# Nanobody recognition of a DUF448 domain

The target was a small bacterial protein containing a DUF448 domain, possibly one domain of a longer chain. Its binding site combined a hydrophobic strand surface, the face of a neighbouring helix and several flanking loops. Plausible as they may seem, the structures and binding effects described here were all computed, and none was measured.

Target sequence: MPNRSSKAGHIPQRTCVVCRKKSDKRKLMRFVLLDFEIVFDLNCDIKKRGYYVCDDNNCLQKLEKRVKKILRGRS

Starting nanobody: QVQLVESGGGLVQAGGSLRLSCAASGSIDYPIENGWYRQAPGKQRELVATIGLLGTPRYADSVKGRFTISRDNAKNTVYLQMNSLKPEDTAVYYCRHITFRNRVEYDYWGQGTQVTVSS

Predicted complex (target, then binder):
Amino acid sequence: MPNRSSKAGHIPQRTCVVCRKKSDKRKLMRFVLLDFEIVFDLNCDIKKRGYYVCDDNNCLQKLEKRVKKILRGRS
Amino acid sequence: QVQLVESGGGLVQAGGSLRLSCAASGSIDYPIENGWYRQAPGKQRELVATIGLLGTPRYADSVKGRFTISRDNAKNTVYLQMNSLKPEDTAVYYCRHITFRNRVEYDYWGQGTQVTVSS
């Protein structure tokens, strides 16, 4: 059995940047933006702002365009 | 399973050009990084070029300005345009795909294509 301890019964929710569906954080792929590139960080080791995307080809195919919009909005 | 097939290698005169292609066949795990590596006889395999999801290219110093990496996601194919070829570019060229499937990172290599540049 997986040893997952959530005393409050709370599992964080995150939103896919492409399809905007809210899901359990553990069902999404976390990535960060480094040096104008997408860097996936599924173990949450990188201490930078995290973004999330579905593990789904429809979302992944659109990820480039979506991230370029995000980068323009931050400038 | 993804299989990578390189093509476009061959014999070319110094100063000439070649375009390598690497097509992925099999299941479609979306690649997060594509790359080209090369290995000359008796030498270690070395990085030539990479391209990330946002299309940011990176090149070894020895090929900058002469080689261009590109990717066609619709065809699951990565390309290496090699211009101004030199005899020292002679090597077996391998393509590499780094991808995810079910949240696990996978690293795939092609079997290689020979490039020979004659003086």
């Amino acid at each position: 059995m997986p040893n997952r301890s959530s005393k409050a019964g709370h599992i964080p929710q995150r939103t896919c940047v492409v399809c905007r569906k809210k899901s359990d954080k553990r069902k999404l792929m976390r990535f960060v933006l480094l040096d104008f590139e997408i860097v996936f960080d599924l173990n949450c080791d990188i201490k930078k702002r995290g973004y999330y995307v579905c593990d789904d080809n429809n979302c992944l195919q659109k990820l480039e365009k979506r991230v370029k919009k995000i980068l323009r909005g931050r400038s | 399973q993804v299989q990578l097939v390189e093509s476009g290698g061959g014999l070319v005169q110094a100063g000439g050009s070649l375009r390598l292609s690497c097509a992925a066949s099999g299941s479609i795990d979306y690649p997060i990084e594509n790359g080209w590596y090369r290995q000359a006889p008796g030498k270690q395999r070395e990085l030539v070029a990479t391209i990330g999801l946002l299309g940011t290219p990176r090149y070894a110093d020895s090929v900058k300005g002469r080689f261009t990496i590109s990717r066609d996601n619709a065809k699951n194919t990565v390309y290496l345009q090699m211009n101004s070829l030199k005899p020292e570019d002679t090597a077996v060229y391998y393509c590499r795909h780094i991808t995810f499937r079910n949240r696990v990172e996978y690293d795939y290599w092609g079997q290689g294509t020979q490039v020979t540049v004659s003086s």

Residues are numbered sequentially along each chain, without an antibody numbering scheme. All mutations were in the binder, and each variant was built on and compared with the baseline, the best design up to that point.

At the start, the binder's CDR1 laid Y30 against the target's L60 and Q61, and I32 against its F40. In CDR2, L53 and L54 made backbone hydrogen bonds to the target's E37 and covered its strand and helix, while T56 bonded to the backbone of its F36. CDR3 placed F100 on the target's M29, F40 and L42, with N102 and R103 bonding to nearby loops.

## The CDR2 tip and the helix face

L53Q with L54H probably impaired binding severely. The binder's L53 had rested on the target's I38 and F40, and L54 on its E37, I38, E64 and V67. The variant could not be placed reliably on the target. Two polar side chains presumably suited this largely nonpolar surface poorly, though their effects could not be separated.

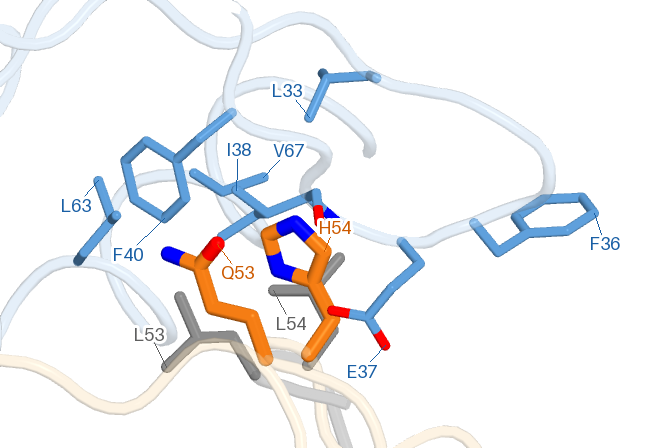
L53Q and L54H, laid onto the earlier design's pose near the target's E37, I38, F40 and V67, with old side chains gray, new ones orange and target residues blue. Dashes in these pictures mark polar contacts in a single prediction; the discussion ignores those that don't recur across predictions.

Y30F in the binder left predicted binding about as it was. Phenylalanine kept the contact with the target's L60 and gave up the one with Q61, suggesting that the tyrosine hydroxyl contributed little. The baseline retained Y30.

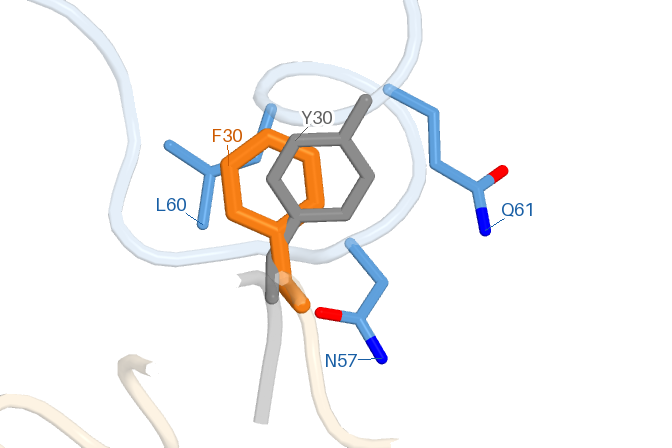
Y30F beside the target's N57, L60 and Q61.

G52V with L54M pushed predicted binding downward. The binder's G52 had only grazed the target's E37, and the variant had no dependable pose. Valine may have crowded a turn that needed glycine, or flexible methionine may have filled the space of L54 less well. Neither was kept.

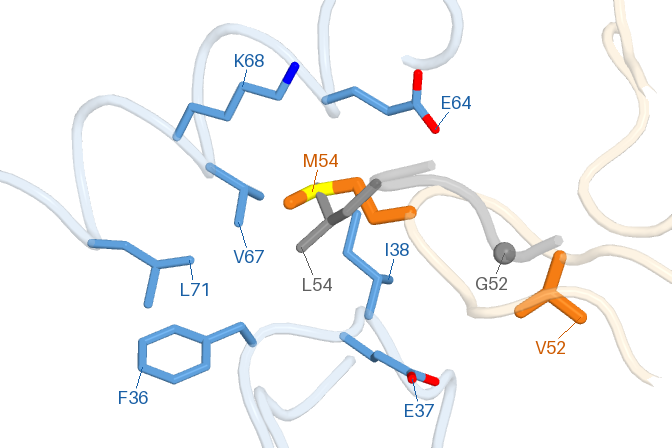
G52V and L54M near the target's E37, I38, E64 and V67.

Y30N with R58Y made predicted binding much weaker, and no clear binding arrangement emerged. Asparagine offered little nonpolar surface to the target's L60, while losing the binder's R58 removed a positive charge that had lain just within reach of the target's D35. Either change could have mattered, and both were dropped.

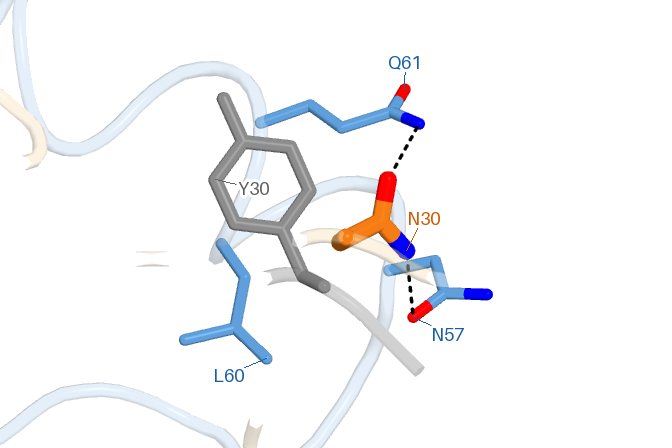
Y30N beside the target's N57, L60 and Q61.

## The rim and the strand surface

P31A with P57T probably made no real difference to binding. Neither binder position held a lasting contact with the target before or after. The loops apparently tolerated losing the rigidity of proline, but with no gain the baseline stood.

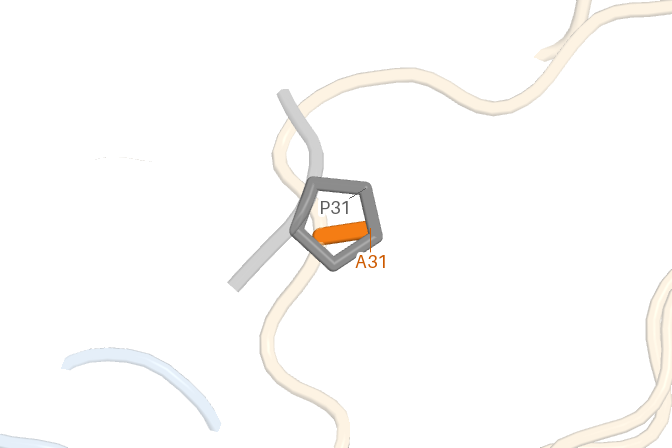
P31A, with no target residue close enough to be drawn.

Y30V with I32H in the binder left modelled binding roughly unchanged and was not adopted. Valine still reached the target's L60, though not Q61, and histidine lost the contact that isoleucine had made with the target's F40. An aromatic ring at position 30 thus seemed dispensable, as did the packing from position 32.

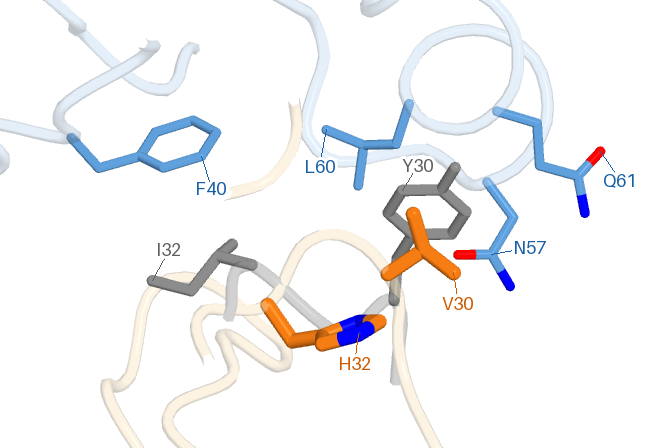
Y30V and I32H near the target's F40, N57, L60 and Q61.

Y30H, L54I and F100Y together drove predicted binding down and were discarded. They altered the binder's contacts with the target's L60, with its I38 and V67, and with its M29, F40 and L42, all at once. Two added polarity against hydrophobic surface and one changed shape, but without a trustworthy pose no single cause could be identified.

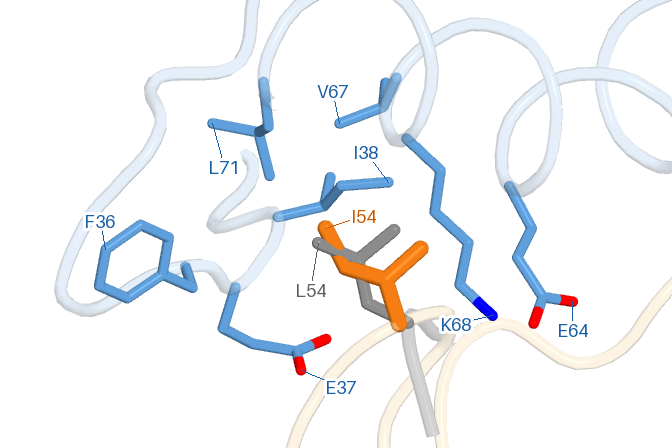
L54I among the target's E37, I38, E64, V67 and K68.

Y30F, L53I and N102H made predicted binding stronger, and all three entered the baseline. The binder's F30 now touched the target's F40 as well as L60, although it lost Q61. I53 preserved the backbone bond to the target's E37 and the packing on I38 and F40, whereas H102 gave up a backbone bond to the target's D55 and only brushed it. Isoleucine, branched close to the backbone, may have steadied CDR2 against the strand. Y30F alone had been neutral, which pointed toward the other mutations or the combination.

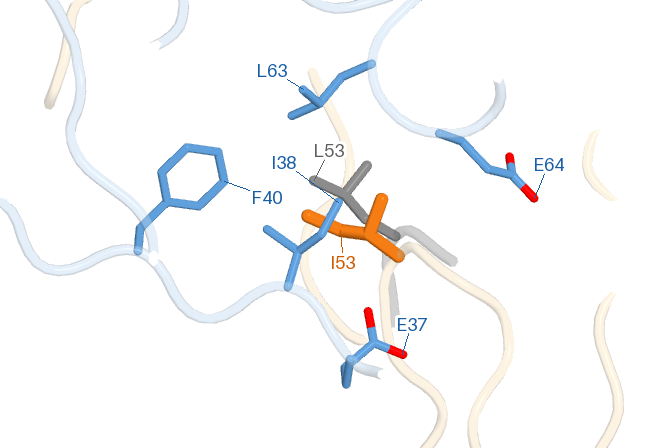
L53I against the target's E37, I38, F40 and E64.

## The strand–helix groove and the CDR3 patch

L54I, G55T and F100H probably damaged binding badly, and the baseline was unchanged. The binder's L54 had by now extended its contacts to the target's K68, G55 had skimmed E37, and F100 had covered M29, F40 and L42. The variant found no convincing pose. A reshaped CDR2 turn and a polar ring on a hydrophobic patch were both possible causes.

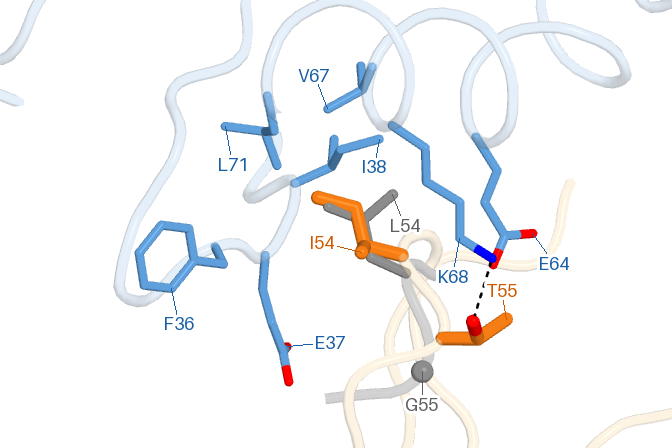
L54I and G55T near the target's E37, I38, E64, V67 and K68.

L54F in the binder greatly weakened predicted binding and was rejected. Leucine had fitted between the target's strand residues E37 and I38 and its helix residues E64, V67 and K68, but with phenylalanine the complex could not be modelled with confidence. Hydrophobicity alone was evidently insufficient, and the groove was probably too tight for a rigid ring.

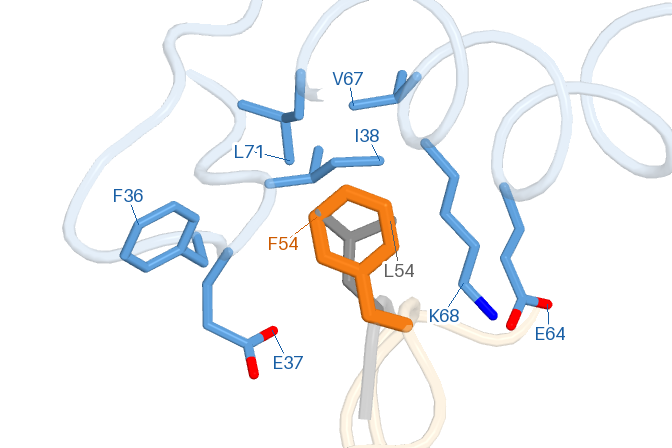
L54F among the target's E37, I38, E64, V67 and K68.

F100L pushed predicted binding sharply upward and was carried forward. Leucine kept the contacts with the target's M29 and F40 and lost the one with L42. As the only mutation, it accounted for the gain, although the contacts alone did not explain it. A smaller aliphatic side chain may have let the binder seat more comfortably: in the new baseline, its L54 also hydrogen-bonded to the target's K68, and its T56 to E37.

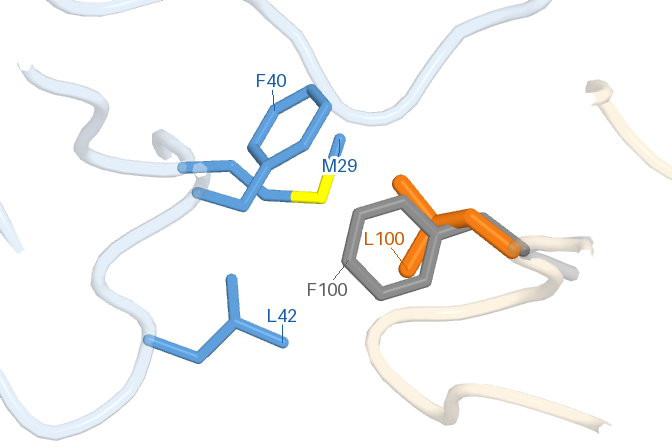
F100L beside the target's M29, F40 and L42.

L54R with T56V made predicted binding far weaker, and neither was retained. The binder's R54 formed a salt bridge with the target's E64, bonded to the backbone of F36 and reached L71, but lost V67 and K68. V56, lacking a hydroxyl, no longer bonded to the target's F36 backbone, and it lost its backbone bond and close packing with E37. The new charge pair apparently could not repay the packing and hydrogen bonds surrendered.

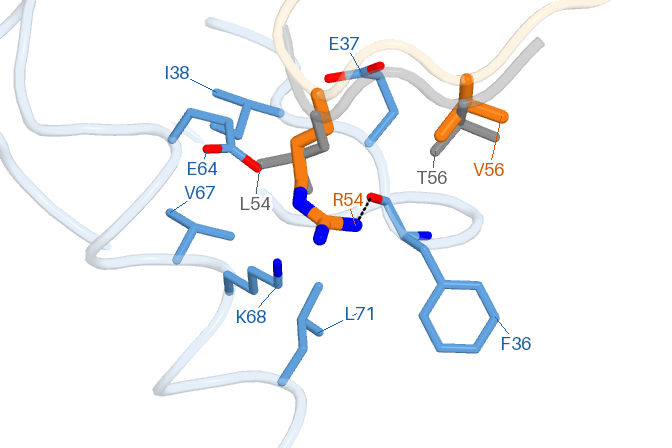
L54R and T56V near the target's F36, E37, E64 and L71.

F30Y, T56G and R103N probably impaired binding and were set aside. The binder's Y30 added a hydrogen bond to the backbone of the target's L60, but G56 lost the bonds to F36 and E37. N103 still lay against the target's M29, yet lacked the bonds that the longer arginine had made to the backbones of R26 and K27. Since tyrosine and phenylalanine had earlier been interchangeable at position 30, the other two mutations were the likelier causes.

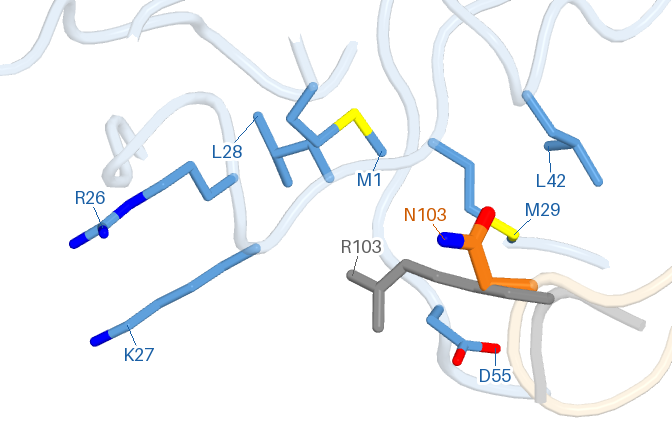
R103N near the target's R26, K27, L28 and M29.

## CDR1 and CDR2 along the helix

I28L, L54V and G55N in the binder weakened modelled binding and were not kept. The shorter V54 retained its backbone bonds but no longer packed against the target's E64 or V67. The binder's L28 and N55 made only glancing contacts, and although its L100 gained the target's L60, its T56 lost the bonds to F36 and E37. An underfilled groove or a shifted turn could have explained the decline.

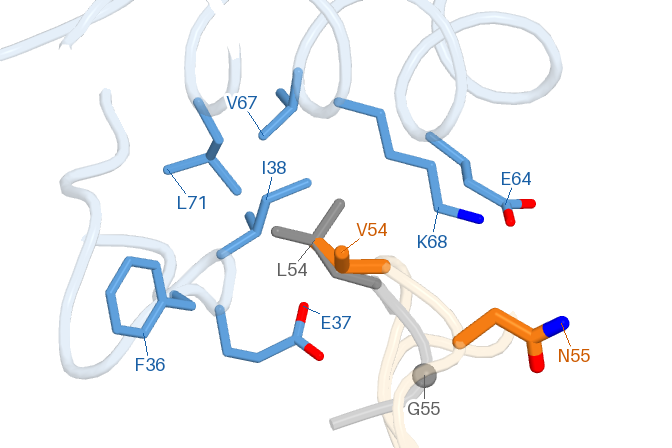
L54V and G55N near the target's E37, I38, E64, V67 and K68.

F30L, G52I and I53L sent predicted binding steeply downward, leaving no reliable pose and the baseline intact. The binder's position 30, next to the target's L60, had already tolerated valine, and leucine had served at position 53 in the starting design. Suspicion therefore fell on G52I, which, like G52V before it, put a branched side chain close to the target's E37. Neither glycine mutation was tested alone.

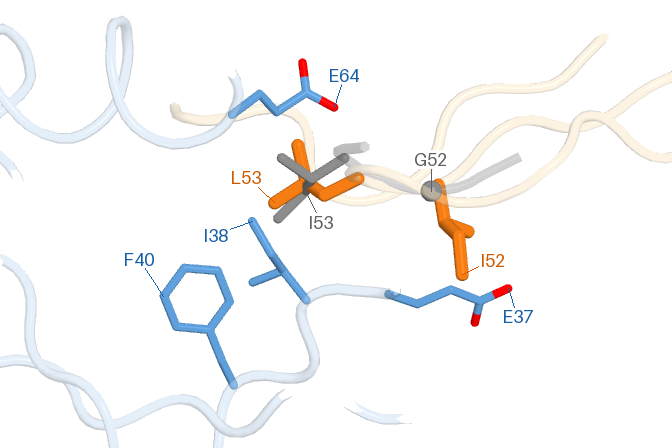
G52I and I53L near the target's E37, I38, F40 and E64.

P31I with N34S made predicted binding stronger, and both joined the baseline. Neither binder position touched the target consistently, before or after. Elsewhere, however, the binder's F30 gained the target's Q61, and its framework engaged the target's E64 through a salt bridge from R71 and a hydrogen bond from N73. The effect was presumably indirect, perhaps a reshaping of CDR1 that brought the binder closer to the helix, and could not be assigned to either mutation alone.

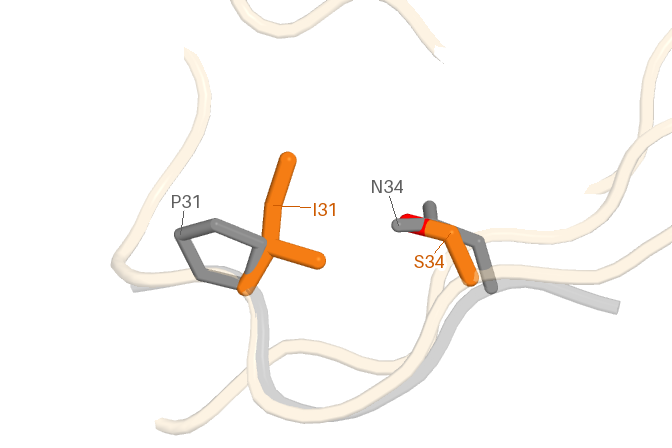
P31I and N34S, with no target residue near enough to be drawn.

I53G probably caused a large loss of binding and was rejected. Glycine kept the backbone bond to the target's E37 but lost all packing on I38, F40 and E64. The binder's I28 and D29 formed new hydrogen bonds to the target's Q61 and N57, respectively, while its F30 lost Q61. These peripheral gains apparently could not replace nonpolar cover over the strand.

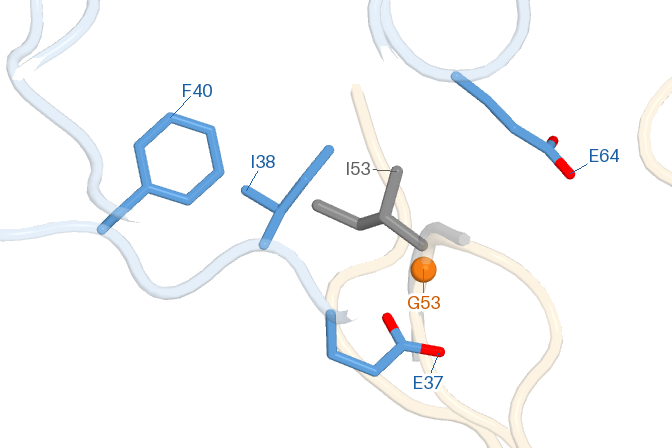
I53G beside the target's E37, I38, F40 and E64.

L54I in the binder weakened predicted binding, so leucine stayed. Isoleucine retained the backbone bond to the target's E37 and most of the packing, but lost E64. The binder's N73 also lost its bond to that glutamate, and its F30 and T56 stopped packing against the target's Q61 and E37, respectively. Moving a single branch point seemed enough to loosen the surrounding interface.

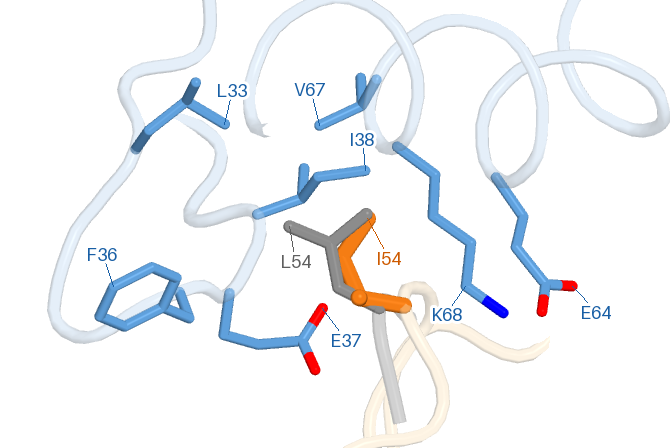
L54I among the target's E37, I38, E64, V67 and K68.

## The assembled interface

The best design carried Y30F, P31I, N34S, L53I, F100L and N102H. It had a confidently modelled interface and was predicted to bind far better than the starting nanobody.

Final sequence: QVQLVESGGGLVQAGGSLRLSCAASGSIDFIIESGWYRQAPGKQRELVATIGILGTPRYADSVKGRFTISRDNAKNTVYLQMNSLKPEDTAVYYCRHITLRHRVEYDYWGQGTQVTVSS

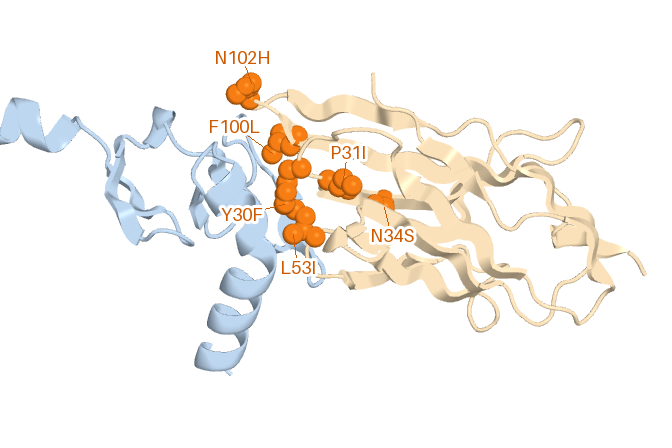
The whole final complex, with the target pale blue, the binder pale orange and the side chains that differ from the start as orange spheres.

The predictions favored a closely fitted aliphatic core. The binder's position 53 needed a side chain such as isoleucine over the target's I38 and F40. Position 54 needed leucine between strand and helix, and every variant that replaced it fared worse. At position 100, leucine suited the target's M29 and F40 much better than phenylalanine. Position 30 was more forgiving, accepting several side chains with nonpolar surface for the target's L60.

Around that core, the favored design kept backbone bonds from CDR2 to the target's E37, used T56 and R103 to bond to the target's backbone, and met its E64 with framework R71 and N73. The predictions argued against a ring or a different branch point at position 54, against emptying position 53, and against trading core packing for new polar contacts. Less certainly, because those mutations never came alone, they also discouraged polar side chains in the core and any replacement of the binder's G52 and G55.